Side-chain substitutions in a minibinder against a DUF305 domain-containing protein

The target was a DUF305 domain-containing protein from Eubacteriales.

Target sequence: MINDNEMLNYVLQNAEMGCNGISAVRKQLKDNRVDGVLCEQLIKYSKLYHCANTMLKRRGAEVHHVSPVTKAMTSYAANRDLKRDSSPSHIAEMMIKGNTMGVNKMARHMREYDGSDPQVTMLAKKMLDTEEENIGELKSYL

Starting binder sequence: MSKAEKIAAEIFKALQDGDYDKVDDAIEENKDSDAITSVTEEDAKNDVNLELYLAKVQLEKGDSEVFAMFLKLAS

Modelled complex:
């Protein structure tokens, strides 16, 4: 079972990985039409991250950030993948694959969630809705 | 320091330096090591083993799977 603090940390880490993934991809882009949608999605993940972080701090809970190793590996993976194919279609496919894995993990966490704070439930649902929205937007570039 | 720890440290240093060719070289040079071939997803939950798991996934599945893996491990 997953309590309120654990759920908030899953939201925070998912949002942080979204920010890291988009930032890593955007660093490799040169005049790519997908950049605008990625920039908008980065802002959405950043807002979710800050909301989760604020809620954890108000509760006196420990914040579990994504590790520097994981962030560095995200940058490496994006560099190598985009070196092979930097087309908008490929970037969309790559991002959808990663986002779908995040949705699946988050959905499993929500089924195991037994916390009682409606604000935590609302944020978790917002995270899922945002991931689904982002996936849908990226499909336009396939 | 163990062989596994030495390989992990080499990969992490190259990642920190942003020298991605050196990351590729470290993975290729150590591709047959038990440190890489025997590492599991459960092992990767410990940061000490994360570099080794990255190397294994890169060898077996390629770049796009490594990128997707981060959401799985972060949550």
């Amino acid at each position: 079972m997953i309590n309120d603090n654990e759920m908030l940390n899953y939201v925070l880490q998912n949002a942080e990985m979204g920010c890291n993934g988009i930032s890593a991809v955007r660093k490799q882009l040169k005049d790519n039409r997908v950049d605008g949608v990625l920039c908008e999605q980065l802002i959405k993940y950043s807002k979710l991250y800050h909301c989760a972080n604020t809620m954890l701090k108000r509760r006196g809970a420990e914040v579990h950030h994504v590790s520097p190793v994981t962030k560095a590996m995200t940058s490496y993976a994006a560099n190598r993948d985009l070196k092979r194919d930097s087309s908008p279609s490929h970037i969309a496919e790559m991002m959808i694959k990663g986002n779908t894995m995040g949705v699946n993990k988050m959905a499993r966490h929500m089924r195991e969630y037994d916390g009682s704070d409606p604000q935590v439930t609302m944020l978790a649902k917002k995270m899922l809705d945002t991931e689904e929205e982002n996936i849908g937007e990226l499909k336009s570039y396939l | 320091m163990s062989k596994a720890e030495k390989i992990a440290a080499e990969i992490f240093k190259a990642l920190q330096d942003g020298d991605y060719d050196k990351v590729d070289d470290a993975i290729e040079e150590n591709k047959d090591s038990d440190a890489i071939t025997s590492v599991t997803e459960e092992d990767a939950k410990n940061d000490v083993n994360l570099e080794l798991y990255l190397a294994k996934v890169q060898l077996e599945k390629g770049d796009s799977e490594v990128f997707a893996m981060f959401l799985k491990l972060a949550s």

All structures and changes in binding described here were computed, not measured.

1. The first mutant carried D63P in helix 5, where the binder's Asp63 lay against target Arg80 and Asp81 and formed a salt bridge with Arg84. Predicted affinity increased, and the mutant became the baseline. Pro63 kept the packing without the bridge, while binder Ser64 and Gln58 gained hydrogen bonds to target Asp81 and Tyr76, respectively. Proline may have steadied the start of the helix and relieved repulsion from Asp81.

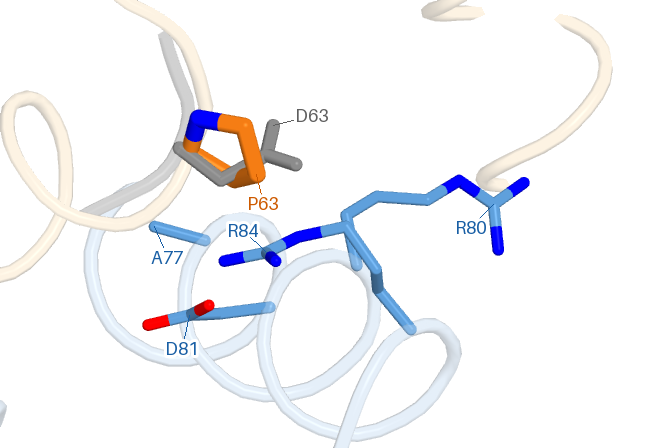
D63P, with the old side chain in gray, the new one in orange, and target Ala77, Arg80, Asp81 and Arg84 in blue. Here and below, any dashes link polar atoms that lie close in one sampled model; some don't hold up in repeat predictions, and the text doesn't count them.

2. Y20L/D24S altered helix 2. Binder Tyr20 had packed against target Ser75, Tyr76 and Asn79, while Asp24 hydrogen-bonded to target Tyr76 and paired with Arg80. The calculation strongly disfavored this mutant. Leu20 lost target Ser75, Ser24 replaced the salt bridge with a hydrogen bond, and binder Gln58 left Tyr76. Reduced packing and the missing charge may both have contributed.

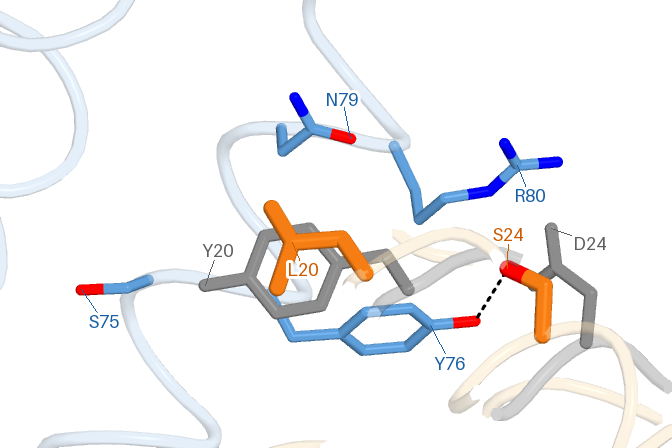
Y20L/D24S beside target Ser75, Tyr76, Asn79 and Arg80.

3. F67V/A68R changed neighbors in helix 5. Phe67 had occupied a largely nonpolar target pocket including Val25, Thr74, Ala78, Met94 and Met95, and Ala68 had touched target Lys97 and Met101. Predicted affinity was essentially unchanged. Val67 reached only target Ala77, Ala78 and Met94, while Arg68 lay along Met94, Lys97 and Gly98. Either the ring was dispensable or arginine offset its loss.

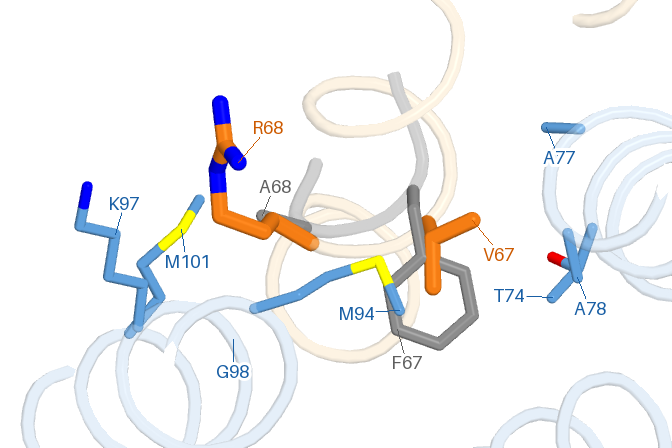
F67V/A68R near target Ala77, Ala78, Met94, Lys97 and Gly98.

4. D24E lengthened the binder acid that linked target Tyr76 and Arg80. By the model, this mutant was less likely to bind. Glu24 retained the salt bridge but lost the hydrogen bond to Tyr76, suggesting that aspartate had the reach to serve both partners.

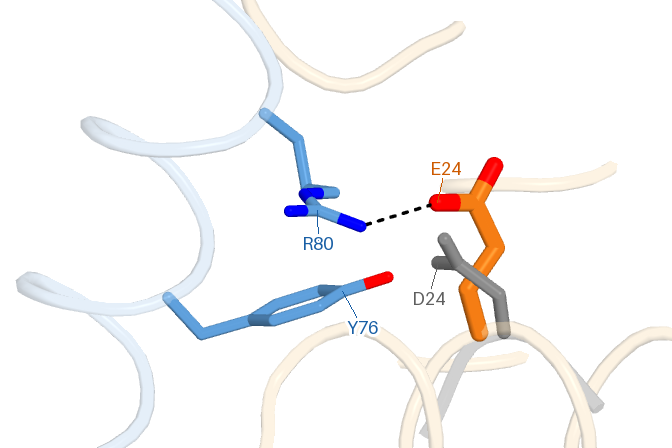
D24E with target Tyr76 and Arg80.

5. F67S put a small polar residue in place of the binder ring seated among target Val25, Met94 and Met95. The calculation showed no clear preference. Ser67 touched Met94 and hydrogen-bonded to the target backbone at Ala77 and Ala78, which may have compensated for the lost packing.

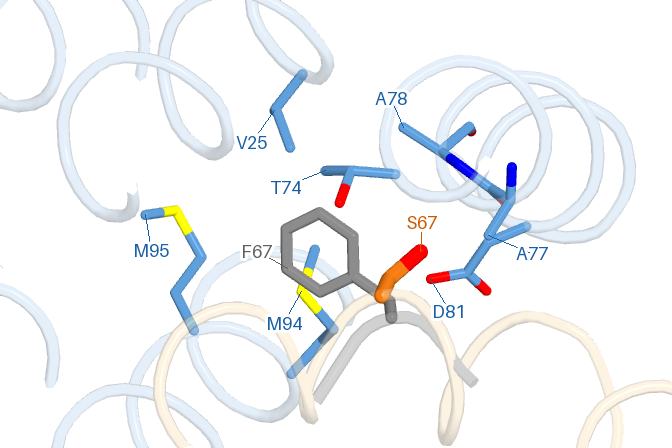
F67S among target Val25, Ala77, Ala78, Met94 and Met95.

6. L73Y replaced a helix 5 leucine that only grazed target Met17, Thr70 and Lys105. Predicted affinity stayed about level. Tyr73 merely brushed Lys105, so the position was probably too peripheral for a larger ring to matter.

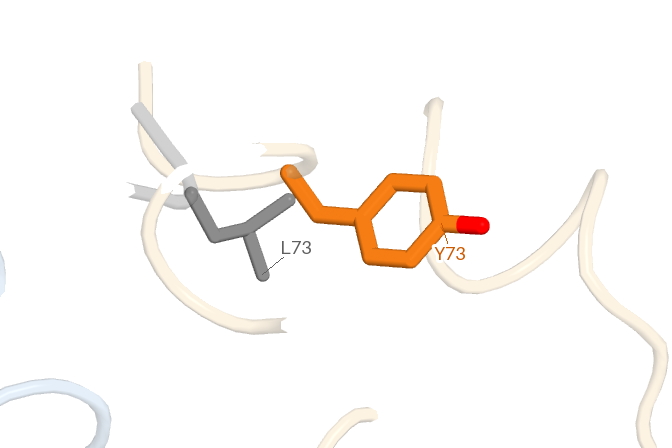
L73Y, with no target residue near enough to be drawn.

7. Y20E exchanged the binder ring lying on target Ser75, Tyr76 and Asn79 for an acid. A decrease in predicted affinity followed. Glu20 kept the backbone hydrogen bond to target Arg80 and packed against that residue, but lost Ser75. A nearby positive charge apparently could not make up for the broad aromatic surface.

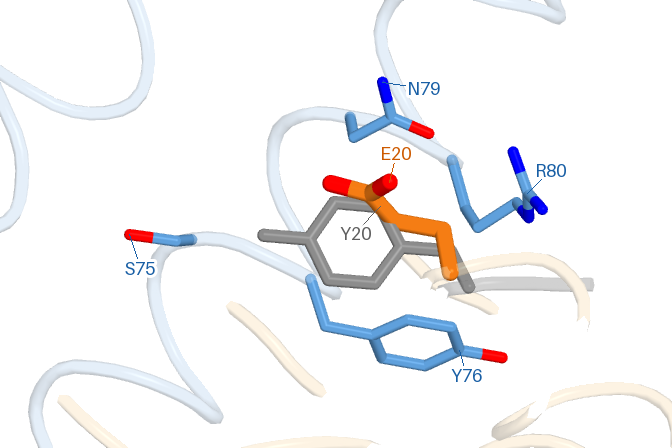
Y20E alongside target Ser75, Tyr76, Asn79 and Arg80.

8. M69I altered a helix 5 residue that had no persistent contact with the target. The model rated binding about as likely as before. Ile69 also stayed off the interface, consistent with a position that contributed little directly.

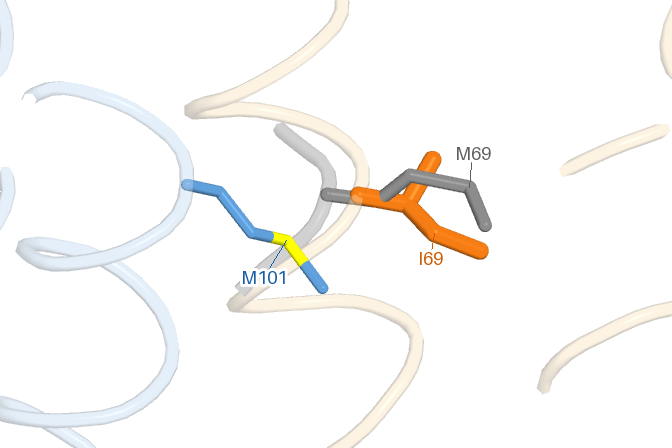
M69I, shown with target Met101.

9. L15Y/Y20V enlarged Leu15 of helix 1, which rested on target Ala72, Met73 and Tyr76, and shortened binder Tyr20, another partner of Tyr76. Predicted affinity decreased sharply. The binder could not be placed reliably on the target, so no new contacts were available to explain the result.

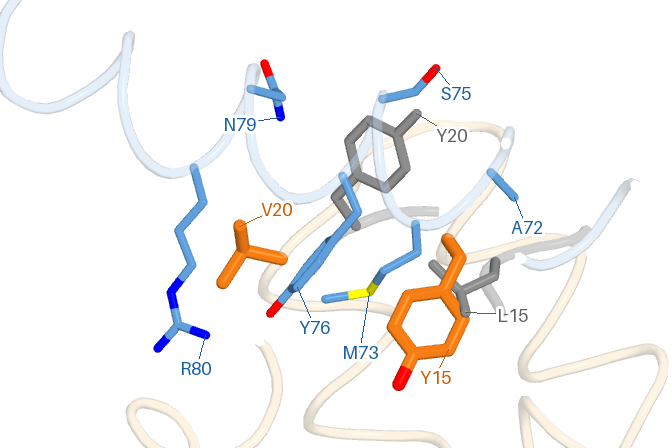
L15Y/Y20V with target Ala72, Met73, Ser75, Tyr76 and Asn79.

10. L54V/F67D trimmed a helix 4 leucine touching target Met73 and Tyr76, and replaced the pocket-filling Phe67 with an acid. The pair was disfavored by the calculation. Val54 no longer reached Tyr76, and Asp67 sat against target Ala77 and Ala78, close to Asp81. Repulsion between the acids was a plausible cause, although its effect was not separated from that of lost packing.

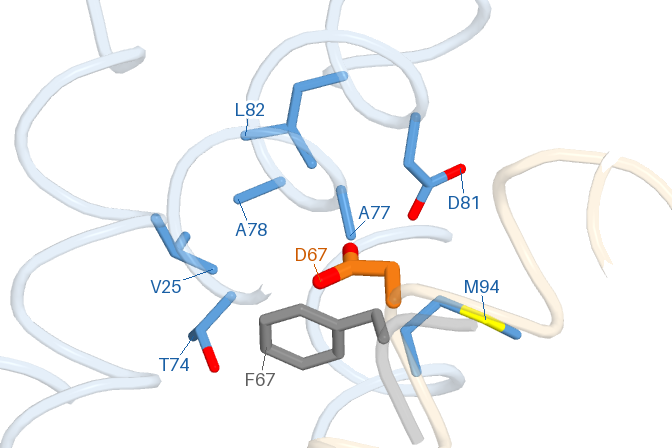
The F67D substitution near target Ala77, Ala78, Asp81 and Met94.

11. E51I/L71W replaced Glu51 in helix 4, which touched target Met73, and Leu71 in helix 5, which touched target Met17 and Gly98. The model judged binding more likely, and both substitutions joined D63P in the baseline. Ile51 met target Val69, Trp71 extended to target Gly18, Tyr45 and Asn99, and binder Asp47 gained a hydrogen bond to target Ser67. The glycines probably left room for the indole, and isoleucine suited a valine neighbor, but neither substitution was tested alone.

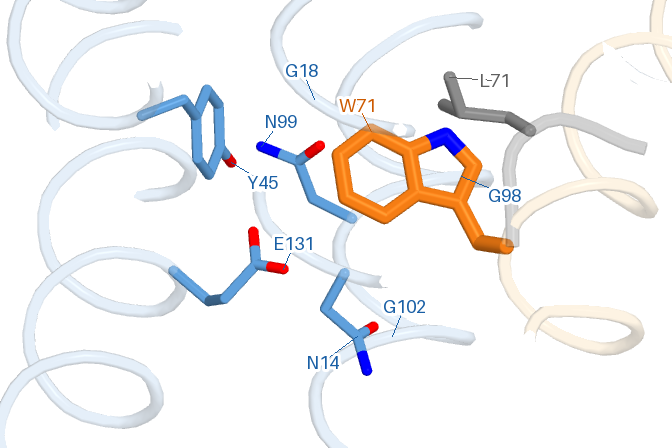
The L71W substitution among target Gly18, Tyr45, Gly98 and Asn99.

12. L15Y/Y20A changed the binder leucine on target Ala72, Met73 and Tyr76, together with the tyrosine on target Ser75, Tyr76 and Asn79. This mutant was far less likely to bind, by the model. Tyr15 hydrogen-bonded to target Ser75 but left Met73, and Ala20 packed only against Tyr76. As every mutant lacking Tyr20 fared worse, losing that ring was a likely contributor, though Tyr15 may have added to the cost.

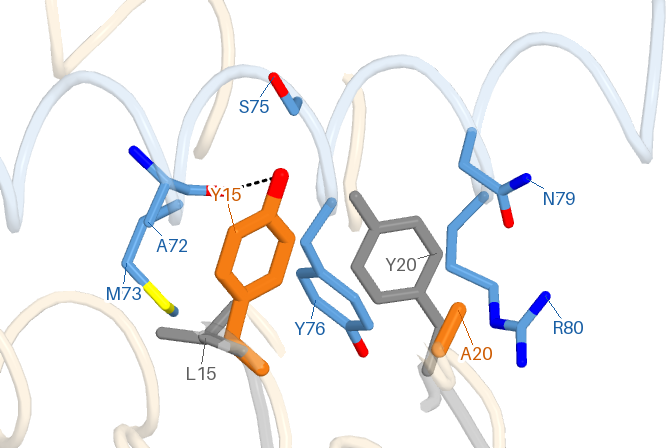
L15Y/Y20A beside target Ala72, Met73, Ser75, Tyr76 and Asn79.

13. F12I/K72L involved Phe12 of helix 1, on target Val69, and Lys72 of helix 5, on target Met101 with a backbone hydrogen bond to Lys105. Little changed in predicted affinity. Both new residues preserved these contacts, which apparently required neither the ring nor the charge.

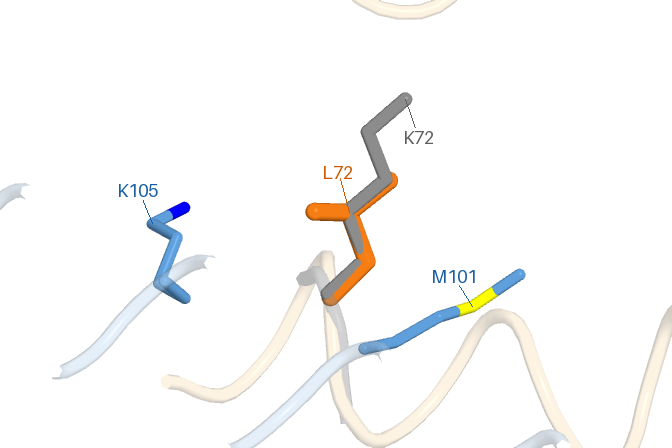
The K72L substitution with target Met101 and Lys105.

14. F67H introduced a smaller, more polar ring where binder Phe67 contacted target Gly21, Val25, Thr74, Ala78, Met94 and Met95. The calculation disfavored it. His67 retained only Met94. It seemed to give up the nonpolar packing without gaining the backbone hydrogen bonds that serine had made, although serine was tested on an earlier baseline.

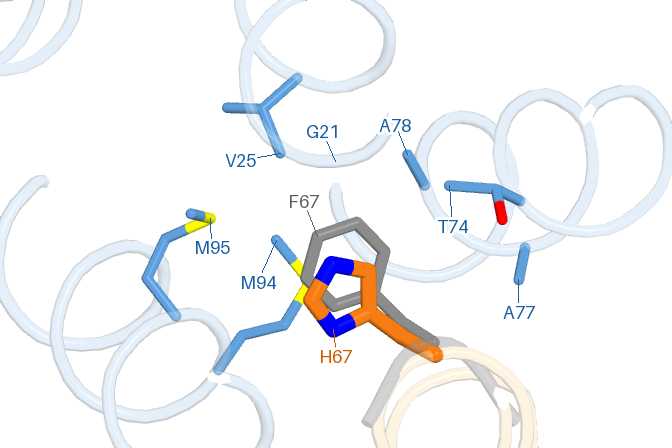
F67H among target Gly21, Val25, Thr74, Ala78, Met94 and Met95.

15. A74Q lengthened a residue near the end of helix 5 that touched target Met17 and made a backbone hydrogen bond to Lys105. The mutant was neither favored nor disfavored by the calculation. Gln74 packed against target Met17 and Val66, but the hydrogen bond from binder Asp47 to target Ser67 was among the contacts lost. Gains and losses may have canceled.

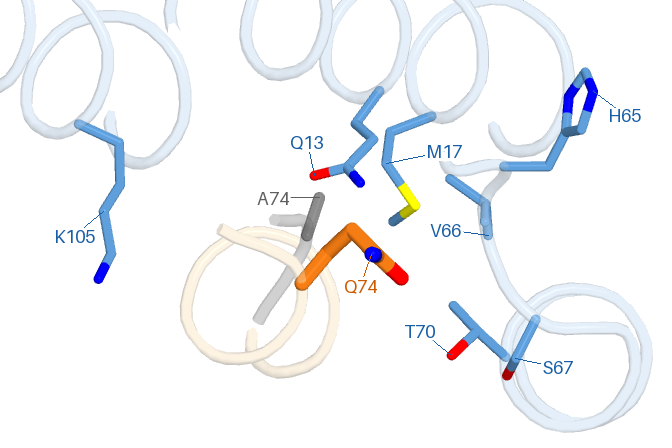
A74Q near target Met17, Val66, Ser67 and Lys105.

16. E65K/F70A reversed the charge of Glu65, which paired with target Lys97, and truncated Phe70, also in helix 5, which lay on target Met17, Thr70 and Thr74. Predicted affinity increased greatly, and both substitutions were kept. Lys65 made no lasting target contact and Ala70 only skimmed the surface, while binder Phe12 gained target Pro68 and Trp71 lost target Tyr45. These contacts did not explain the gain, and neither substitution could be credited alone.

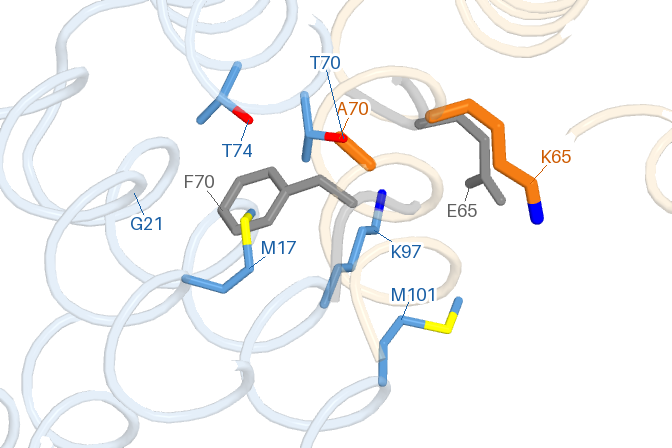
E65K/F70A with target Met17, Thr70, Thr74 and Lys97.

The best design overall was E51I/D63P/E65K/F70A/L71W. The calculation strongly favored it over the starting binder and predicted its interface with confidence.

Final binder sequence: MSKAEKIAAEIFKALQDGDYDKVDDAIEENKDSDAITSVTEEDAKNDVNLILYLAKVQLEKGPSKVFAMAWKLAS

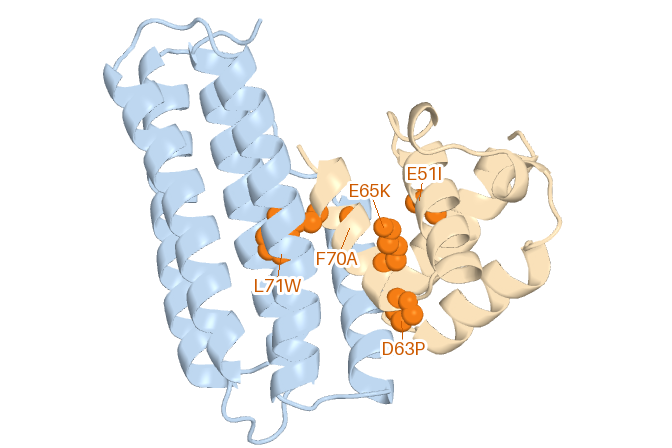
The final complex, with the target in pale blue, the binder in pale orange, and side chains that differ from the start as orange spheres.

Taken together, the predictions favored a binder that enclosed target Tyr76 and engaged Arg80, using an aromatic Tyr20, a short acidic Asp24 and probably an aliphatic Leu15. Along helix 5 they favored Pro63 near target Asp81 and a large Trp71 over target Met17, Gly18 and Gly98, the latter together with a nonpolar Ile51 on target Val69. Lys65 with a small Ala70 was strongly favored as a pair, despite making little contact.

Binder position 67 accepted phenylalanine, serine or, alongside Arg68, valine, and positions 12, 69, 72, 73 and 74 tolerated the substitutions tried. The predictions argued against replacing Tyr20, lengthening Asp24, placing histidine at position 67 and, less certainly, putting an acid there beside target Asp81.